# Designing a minibinder for a MerR family regulator

The target is a MerR family transcriptional regulator from Bacillota.

Target sequence: MPSEPREYQISDLVQEFQISPRTIRYYEELGLVQPRRTAGNHRIYSRRDRARLKMILRGKMLGFSLREIAVLIQLYDIDPTEKRQYEEGLRYAYKHLEEVRHRIAELKLLEADLVEAIHAAETKYGELSAETNREETTRSENIKGVEPTHDG

Starting binder: MKKLTKKELDEFYDIYQEEFKDLLGDDIDSGEELFEALYDVVGKFYGYNDDDDADDIVSQAYRYILEKR

Here is the predicted structure of the unmutated complex.
Amino acid sequence: MPSEPREYQISDLVQEFQISPRTIRYYEELGLVQPRRTAGNHRIYSRRDRARLKMILRGKMLGFSLREIAVLIQLYDIDPTEKRQYEEGLRYAYKHLEEVRHRIAELKLLEADLVEAIHAAETKYGELSAETNREETTRSENIKGVEPTHDG
Amino acid sequence: MKKLTKKELDEFYDIYQEEFKDLLGDDIDSGEELFEALYDVVGKFYGYNDDDDADDIVSQAYRYILEKR
């Protein structure tokens, strides 16, 4: 089996991860990936840079902030076993899950309030519509003049 | 590699203030839109492609904007 490349150009990463070169450059600007420069001033990304990019994209998919992802990348750099990375990642995931659950609870309260407001508005609208219909019926009967009678 | 003069950096800052001020929040996640927009400015007004020279100009402009705002 051929070995994995040791070095990548930005176009290789764009193709692999289906993200824009501008996005990768932004992560470099933040210090999250650290390519070296050739004599021609072209960027060369290492296997480590590729691994960092994978961590960024996975963390973003899970809803982590870039600040949280940066901590995970630092742990990856210093702990080759990845145990501390998983420990911190789980802490962040549970914190984020708790935040999501809190927001779900808030939205459920909003849903209940909106349903109640809708029911009240529908009741009032129905009362106004019934009032209008009664007024139209009374006006129409008055215009016709004589009460209907049947002569048998 | 082009190093921007103070005058050129101030021009980028003026463009940022006129066109892109609403793109920056306090979070580092919010800076991505401004960073990407600066590539469009560089391409439109300076004629650079999205290449290594454009990258260097965008980085200098972005850093200056963050520092000065």
């Amino acid at each position: 089996m051929p070995s994995e490349p040791r070095e990548y150009q930005i176009s290789d990463l764009v193709q692999e991860f289906q993200i824009s070169p501008r996005t990768i450059r932004y992560y470099e600007e933040l210090g999250l990936v650290q390519p070296r420069r050739t004599a021609g001033n072209h960027r060369i990304y290492s296997r480590r840079d590729r691994a960092r990019l994978k961590m960024i994209l996975r963390g973003k998919m899970l809803g982590f902030s870039l600040r949280e992802i940066a901590v995970l990348i630092q742990l990856y750099d210093i702990d080759p076993t990845e145990k501390r990375q998983y420990e911190e990642g789980l802490r962040y995931a549970y914190k984020h899950l708790e935040e999501v659950r809190h927001r779900i609870a808030e939205l459920k309260l909003l849903e209940a309030d909106l349903v109640e407001a809708i029911h009240a508005a529908e009741t009032k609208y129905g009362e106004l519509s019934a009032e209008t219909n009664r007024e139209e019926t009374t006006r129409s009967e008055n215009i016709k003049g004589v009460e209907p009678t049947h002569d048998g | 590699m082009k190093k921007l003069t103070k005058k050129e950096l101030d021009e980028f800052y003026d463009i940022y203030q006129e066109e892109f001020k609403d793109l920056l929040g306090d979070d580092i996640d919010s800076g991505e839109e401004l960073f990407e927009a600066l590539y469009d400015v560089v391409g439109k007004f300076y004629g650079y492609n999205d290449d290594d020279d454009a990258d260097d100009i965008v980085s200098q402009a972005y850093r200056y904007i963050l520092e000065k705002r």

Every structure and outcome here is a computer prediction, with nothing measured in a lab.

## Step 1

Q: The binder's Asp29 hydrogen-bonds to the backbone of target Leu66, and its Arg63 forms a salt bridge with target Glu29. Is binding predicted to survive p.Asp29Leu + p.Arg63Gln intact?

A: No, it weakens. Leu29 finds no lasting partner, and Gln63 offers only a hydrogen bond to the target's Glu29. Either loss could be responsible. The starting design remains the reference.

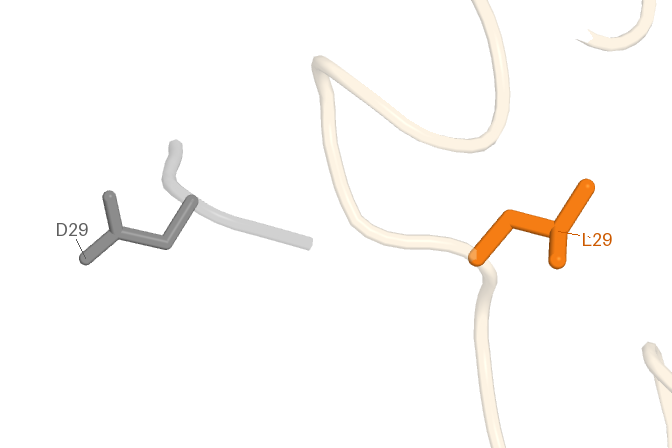
The p.Asp29Leu site, with the old binder overlaid on the new pose, shows the old side chain in gray and the new in orange, with no target residue (blue in other close-ups) near enough to draw. Each close-up shows one of several predicted models, with close polar atoms joined by dashes; only those that persist from model to model count as bonds in the text.

## Step 2

Q: Binder Asp55, in helix 3, forms salt bridges with target Arg25 and Arg43. Does the model favour or disfavour complex formation after p.Asp55Pro?

A: It strongly disfavours it. Pro55 touches only Arg25, and hydrogen bonds shift elsewhere. Proline lacks a backbone NH, and its rigid ring may distort the helix.

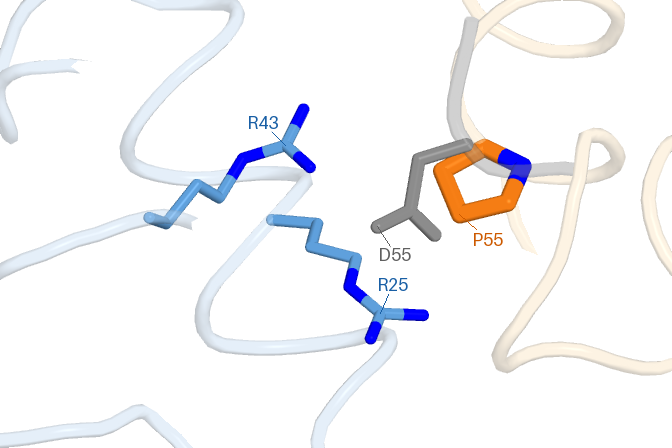
The p.Asp55Pro site with target Arg25 and Arg43.

## Step 3

Q: Binder Ser59, in helix 3, hydrogen-bonds to target Arg25 and Glu29. Would you keep p.Ser59Lys or drop it?

A: Drop it; predicted binding suffers. Lys59 brings a positive charge near target Arg37 and Arg43, probably repelling them, and binder Asp55 loses hold of Arg25.

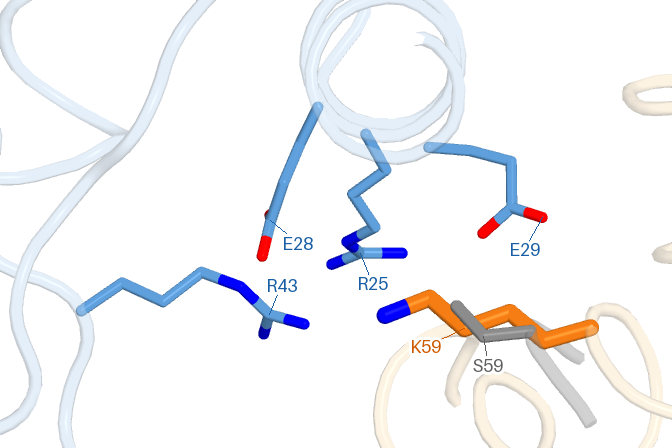
The p.Ser59Lys site with target Arg25, Glu28, Glu29 and Arg43.

## Step 4

Q: Binder Glu32, in helix 2, lies against target Tyr26, hydrogen-bonds to Thr23 and pairs with Lys60. Is binding expected to survive p.Glu32Asp intact?

A: No, it weakens. Asp32 keeps only the Tyr26 contact. The charge is unchanged, so the shorter reach is the likely problem.

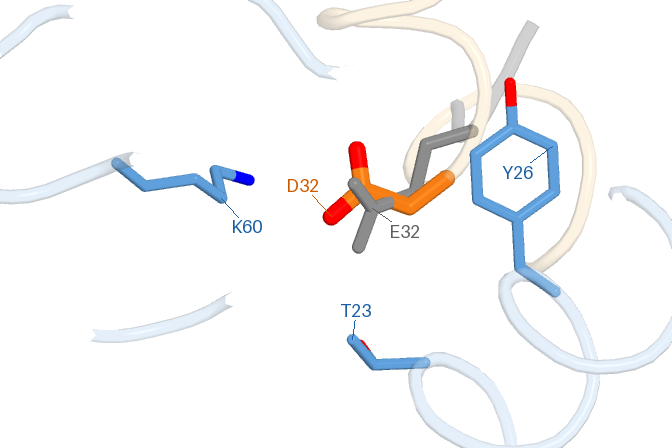
The p.Glu32Asp site with target Thr23, Tyr26 and Lys60.

## Step 5

Q: The reference still has Asp55 bridging target Arg25 and Arg43. Is the modelled complex favoured or disfavoured by p.Asp55Leu?

A: Heavily disfavoured. The model cannot place this binder reliably, so there are no contacts to interpret. A bulky hydrophobic group may fit poorly between the arginines.

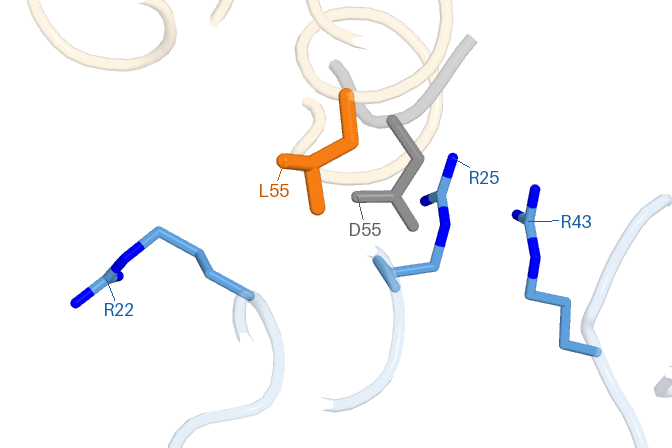
The p.Asp55Leu site with target Arg22, Arg25 and Arg43.

## Step 6

Q: Binder Asp50, in a loop, pairs with target Arg22, while Asp55 engages Arg25 and Arg43. Would you keep p.Asp50Glu + p.Asp55Ala or drop it?

A: Keep it; predicted binding improves, and this becomes the reference. Glu50 retains the Arg22 salt bridge and adds a backbone hydrogen bond to Arg25. Ala55 rests against Arg25, while binder Asp52 gains a salt bridge to Arg25 and backbone hydrogen bonds with Arg43.

Position 55 evidently need not be charged. Small, helix-friendly alanine may allow a rearrangement that proline and leucine do not, though this step cannot separate the two swaps.

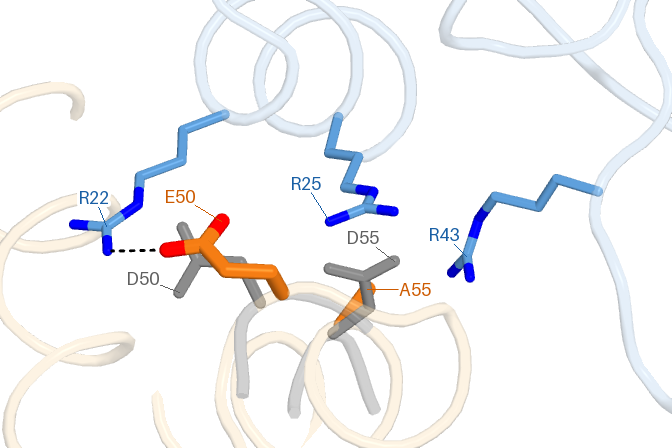
The p.Asp50Glu + p.Asp55Ala sites with target Arg22, Arg25 and Arg43.

## Step 7

Q: The binder's loop residue Asp27 only grazes target Arg67. Does predicted binding survive p.Asp27Gln intact?

A: Yes, intact. Gln27 makes no persistent contact, suggesting that the original one matters little. The reference stands.

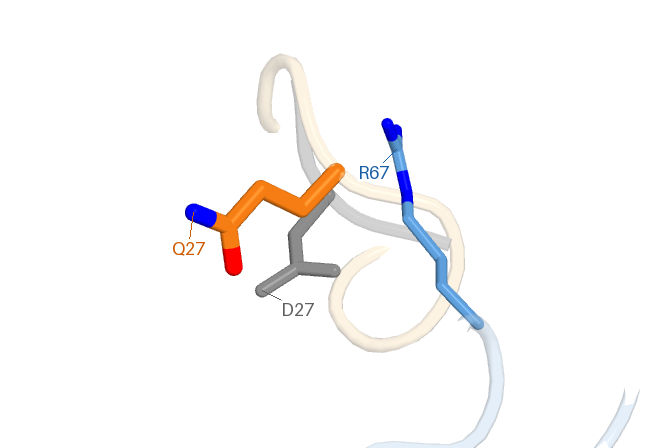
The p.Asp27Gln site with target Arg67.

## Step 8

Q: The binder's loop residue Ile28 touches target Leu30, Leu66 and Arg67, and its backbone hydrogen-bonds to Tyr26. Binder Glu50 holds Arg22 and Arg25. Does the model favour or disfavour complex formation after p.Ile28Leu + p.Glu50Asp?

A: Neither; formation is essentially unaffected, and the reference stays. Both new residues reproduce the old contacts. Restoring Asp50 at no apparent cost hints that Ala55 drives the gain in step 6, unless Leu28 is compensating.

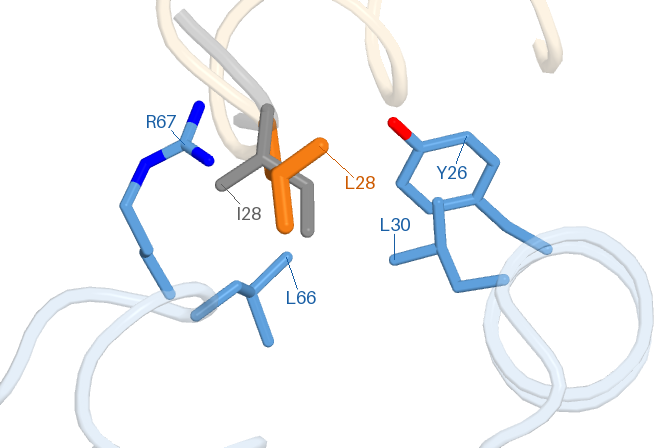
The p.Ile28Leu site with target Tyr26, Leu30, Leu66 and Arg67.

## Step 9

Q: Binder Ile28 still contacts target Tyr26, Leu30, Leu66 and Arg67. Would you keep p.Ile28Leu on its own or drop it?

A: Either way; predicted binding hardly shifts, and the reference retains Ile28. Leucine, similar in size and chemistry, meets the same partners. Compensation in step 8 thus looks unlikely, strengthening the case for Ala55.

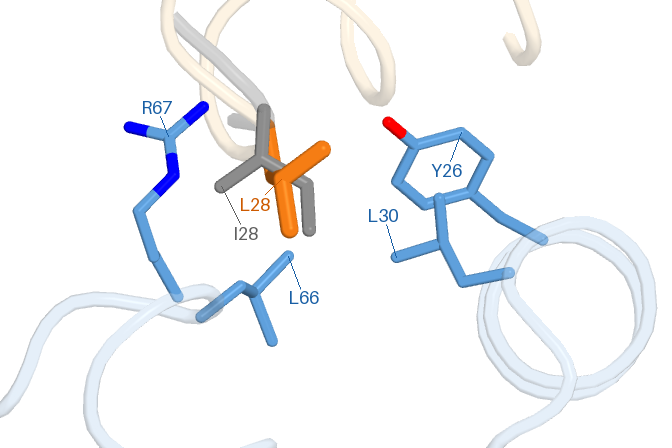
The lone p.Ile28Leu swap with target Tyr26, Leu30, Leu66 and Arg67.

## Step 10

Q: Binder Asp53, in helix 3, hydrogen-bonds to target Asn41. Is binding expected to survive p.Asp53Glu intact?

A: Yes, intact. The longer Glu53 has no stable partner, so that hydrogen bond appears dispensable. The swap is not carried forward.

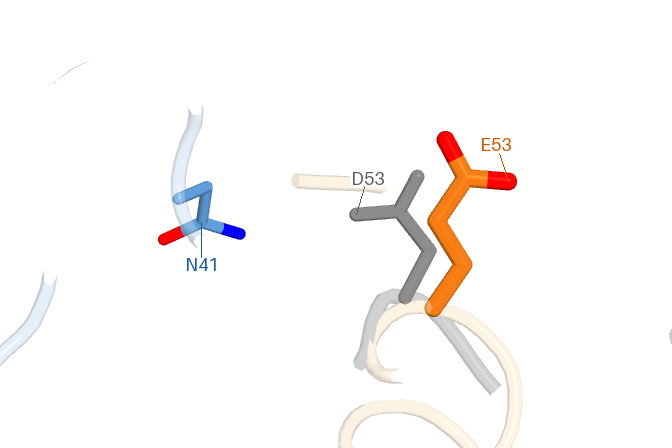
The p.Asp53Glu site with target Asn41.

## Step 11

Q: Binder Tyr62 and Arg63, in helix 3, both lean on target Glu29, with Arg63 forming a salt bridge. Is the modelled complex favoured or disfavoured by p.Tyr62Ile + p.Arg63Lys?

A: Sharply disfavoured. No trustworthy binding arrangement emerges to explain why. Losing either the aromatic ring or arginine's broad hydrogen-bonding tip could matter, and neither swap is tested alone.

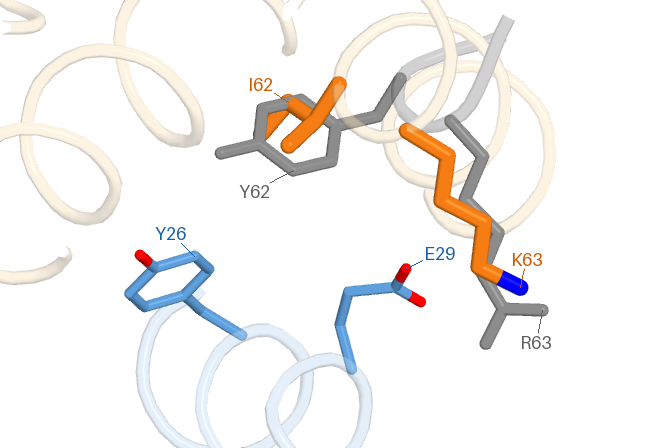
The p.Tyr62Ile + p.Arg63Lys sites with target Tyr26 and Glu29.

## Step 12

Q: Binder Tyr39, in helix 2, rests against target Arg22. Would you keep p.Tyr39Phe or drop it?

A: Keep it; predicted binding improves, making this the new reference. Phe39 touches both Arg22 and Arg25. Aromatic rings pack well against arginine, and shedding the hydroxyl may let this one settle closer to the pair.

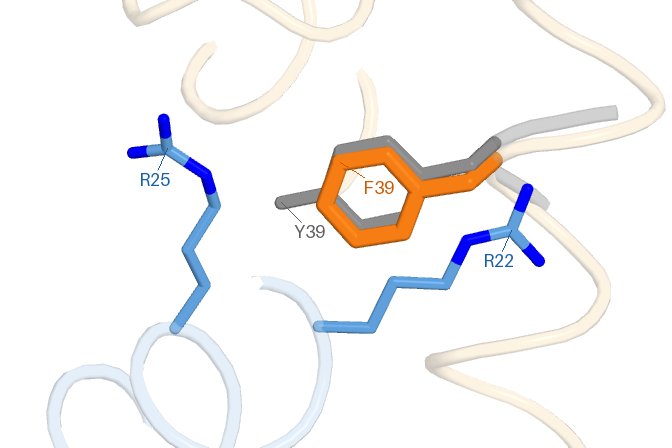
The p.Tyr39Phe site with target Arg22 and Arg25.

## Step 13

Q: In the new reference, binder Ile28 has no consistent contact with the target. Does predicted binding survive p.Ile28Glu intact?

A: Yes, intact. Glu28 forms a salt bridge with target Arg67, but without a clear gain, perhaps because an exposed ion pair on a loop competes with water. The reference is unchanged.

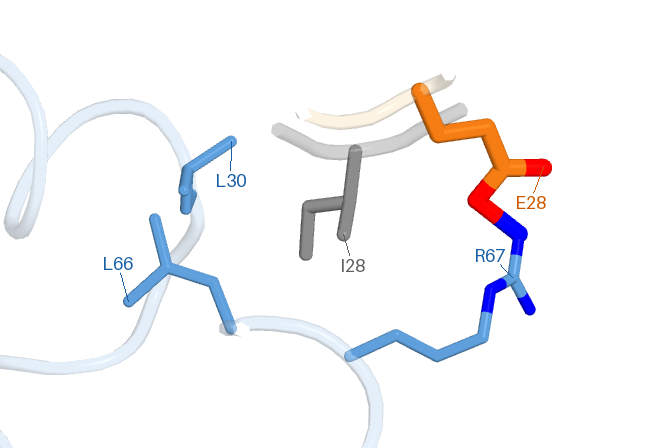
The p.Ile28Glu site with target Leu30, Leu66 and Arg67.

## Step 14

Q: Binder Ile28 remains unengaged. Glu36, in helix 2, touches target Arg22, bonds to it through the backbone and hydrogen-bonds to Thr23. Does the model favour or disfavour complex formation after p.Ile28Glu + p.Glu36Leu?

A: Neither, so the reference holds. Glu28 touches Arg67 without a salt bridge. Leu36 loses the Thr23 bond but preserves both Arg22 contacts, suggesting that position 36 needs no charge.

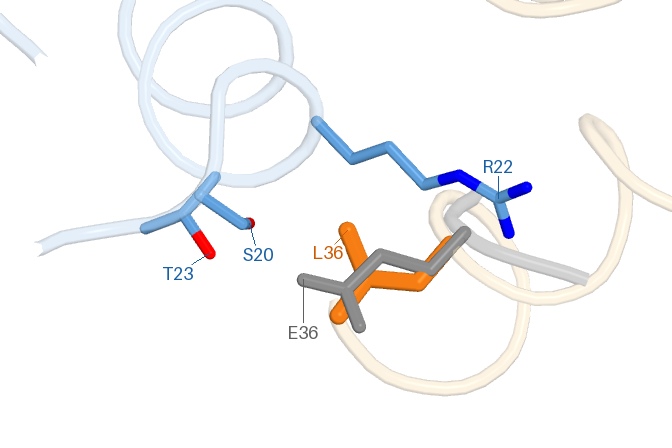
The p.Glu36Leu site with target Ser20, Arg22 and Thr23.

## Step 15

Q: Binder Phe35, in helix 2, nestles against target Arg25, Tyr26 and Glu29. Would you keep p.Phe35Ile or drop it?

A: Drop it; predicted binding suffers badly. Ile35 reaches only Tyr26. Hydrophobicity alone seems insufficient where a broad, flat ring spans three residues.

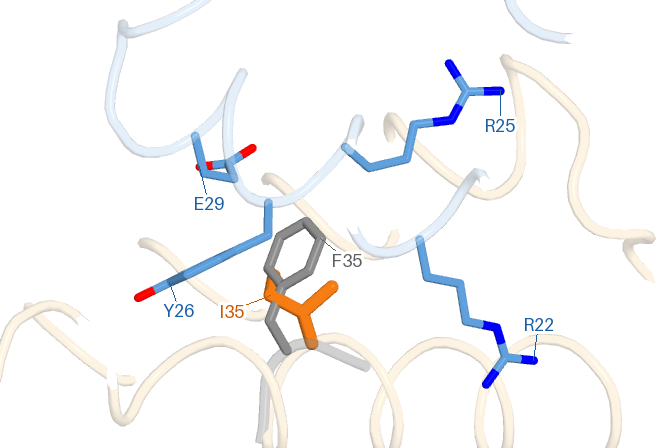
The p.Phe35Ile site with target Arg22, Arg25, Tyr26 and Glu29.

## Step 16

Q: The binder's loop residue Asp51 only brushes target Arg25. Is binding expected to survive p.Asp51Asn intact?

A: Yes, intact. Asn51 makes the same faint contact, so the charge probably contributes little. The reference stays.

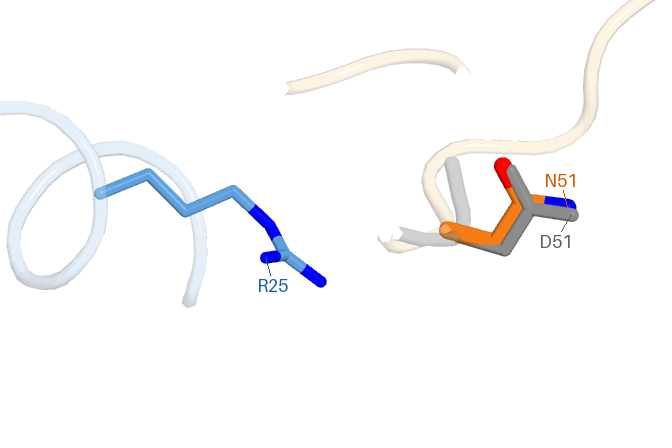
The p.Asp51Asn site with target Arg25.

## The best design

The best design comes from step 12 and carries p.Tyr39Phe + p.Asp50Glu + p.Asp55Ala. It is predicted to bind far better than the starting design, with a confidently modelled interface.

Final sequence: MKKLTKKELDEFYDIYQEEFKDLLGDDIDSGEELFEALFDVVGKFYGYNEDDDAADIVSQAYRYILEKR

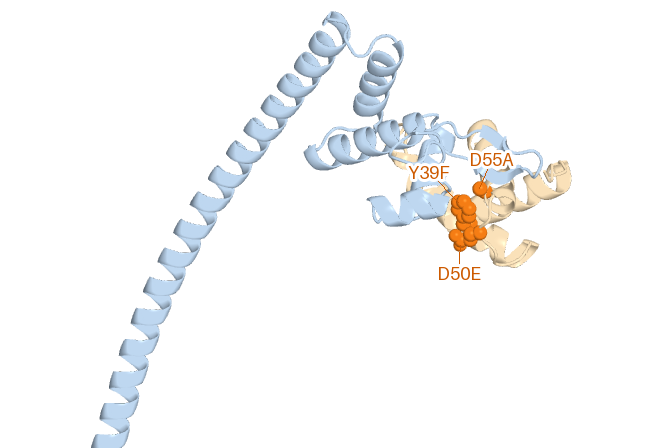
The final complex, with the target pale blue, the binder pale orange and side chains that differ from the start as orange spheres.

## What this target wants

The predictions favour aromatic rings against the target helix bearing Arg22, Arg25, Tyr26 and Glu29. Binder Phe35 spans the last three, and Phe39 meets both arginines. Beside Tyr26, position 32 does better with glutamate than aspartate.

Acidic binder residues complement the arginines: Asp40 and either acid at 50 face Arg22, Asp52 faces Arg25 and Arg43, and Asp56 faces Arg37 and Arg43. Among them, position 55 appears best served by small alanine. Binder Ser59, Tyr62 and Arg63 surround the target's Glu29 and are best retained, although 62 and 63 are only tested in paired swaps.

Binder positions 27, 28, 36, 51 and 53 tolerate the swaps tried. The predictions argue against proline or leucine at 55, a positive charge at 59, a shorter acid at 32 and trading the ring at 35 for isoleucine.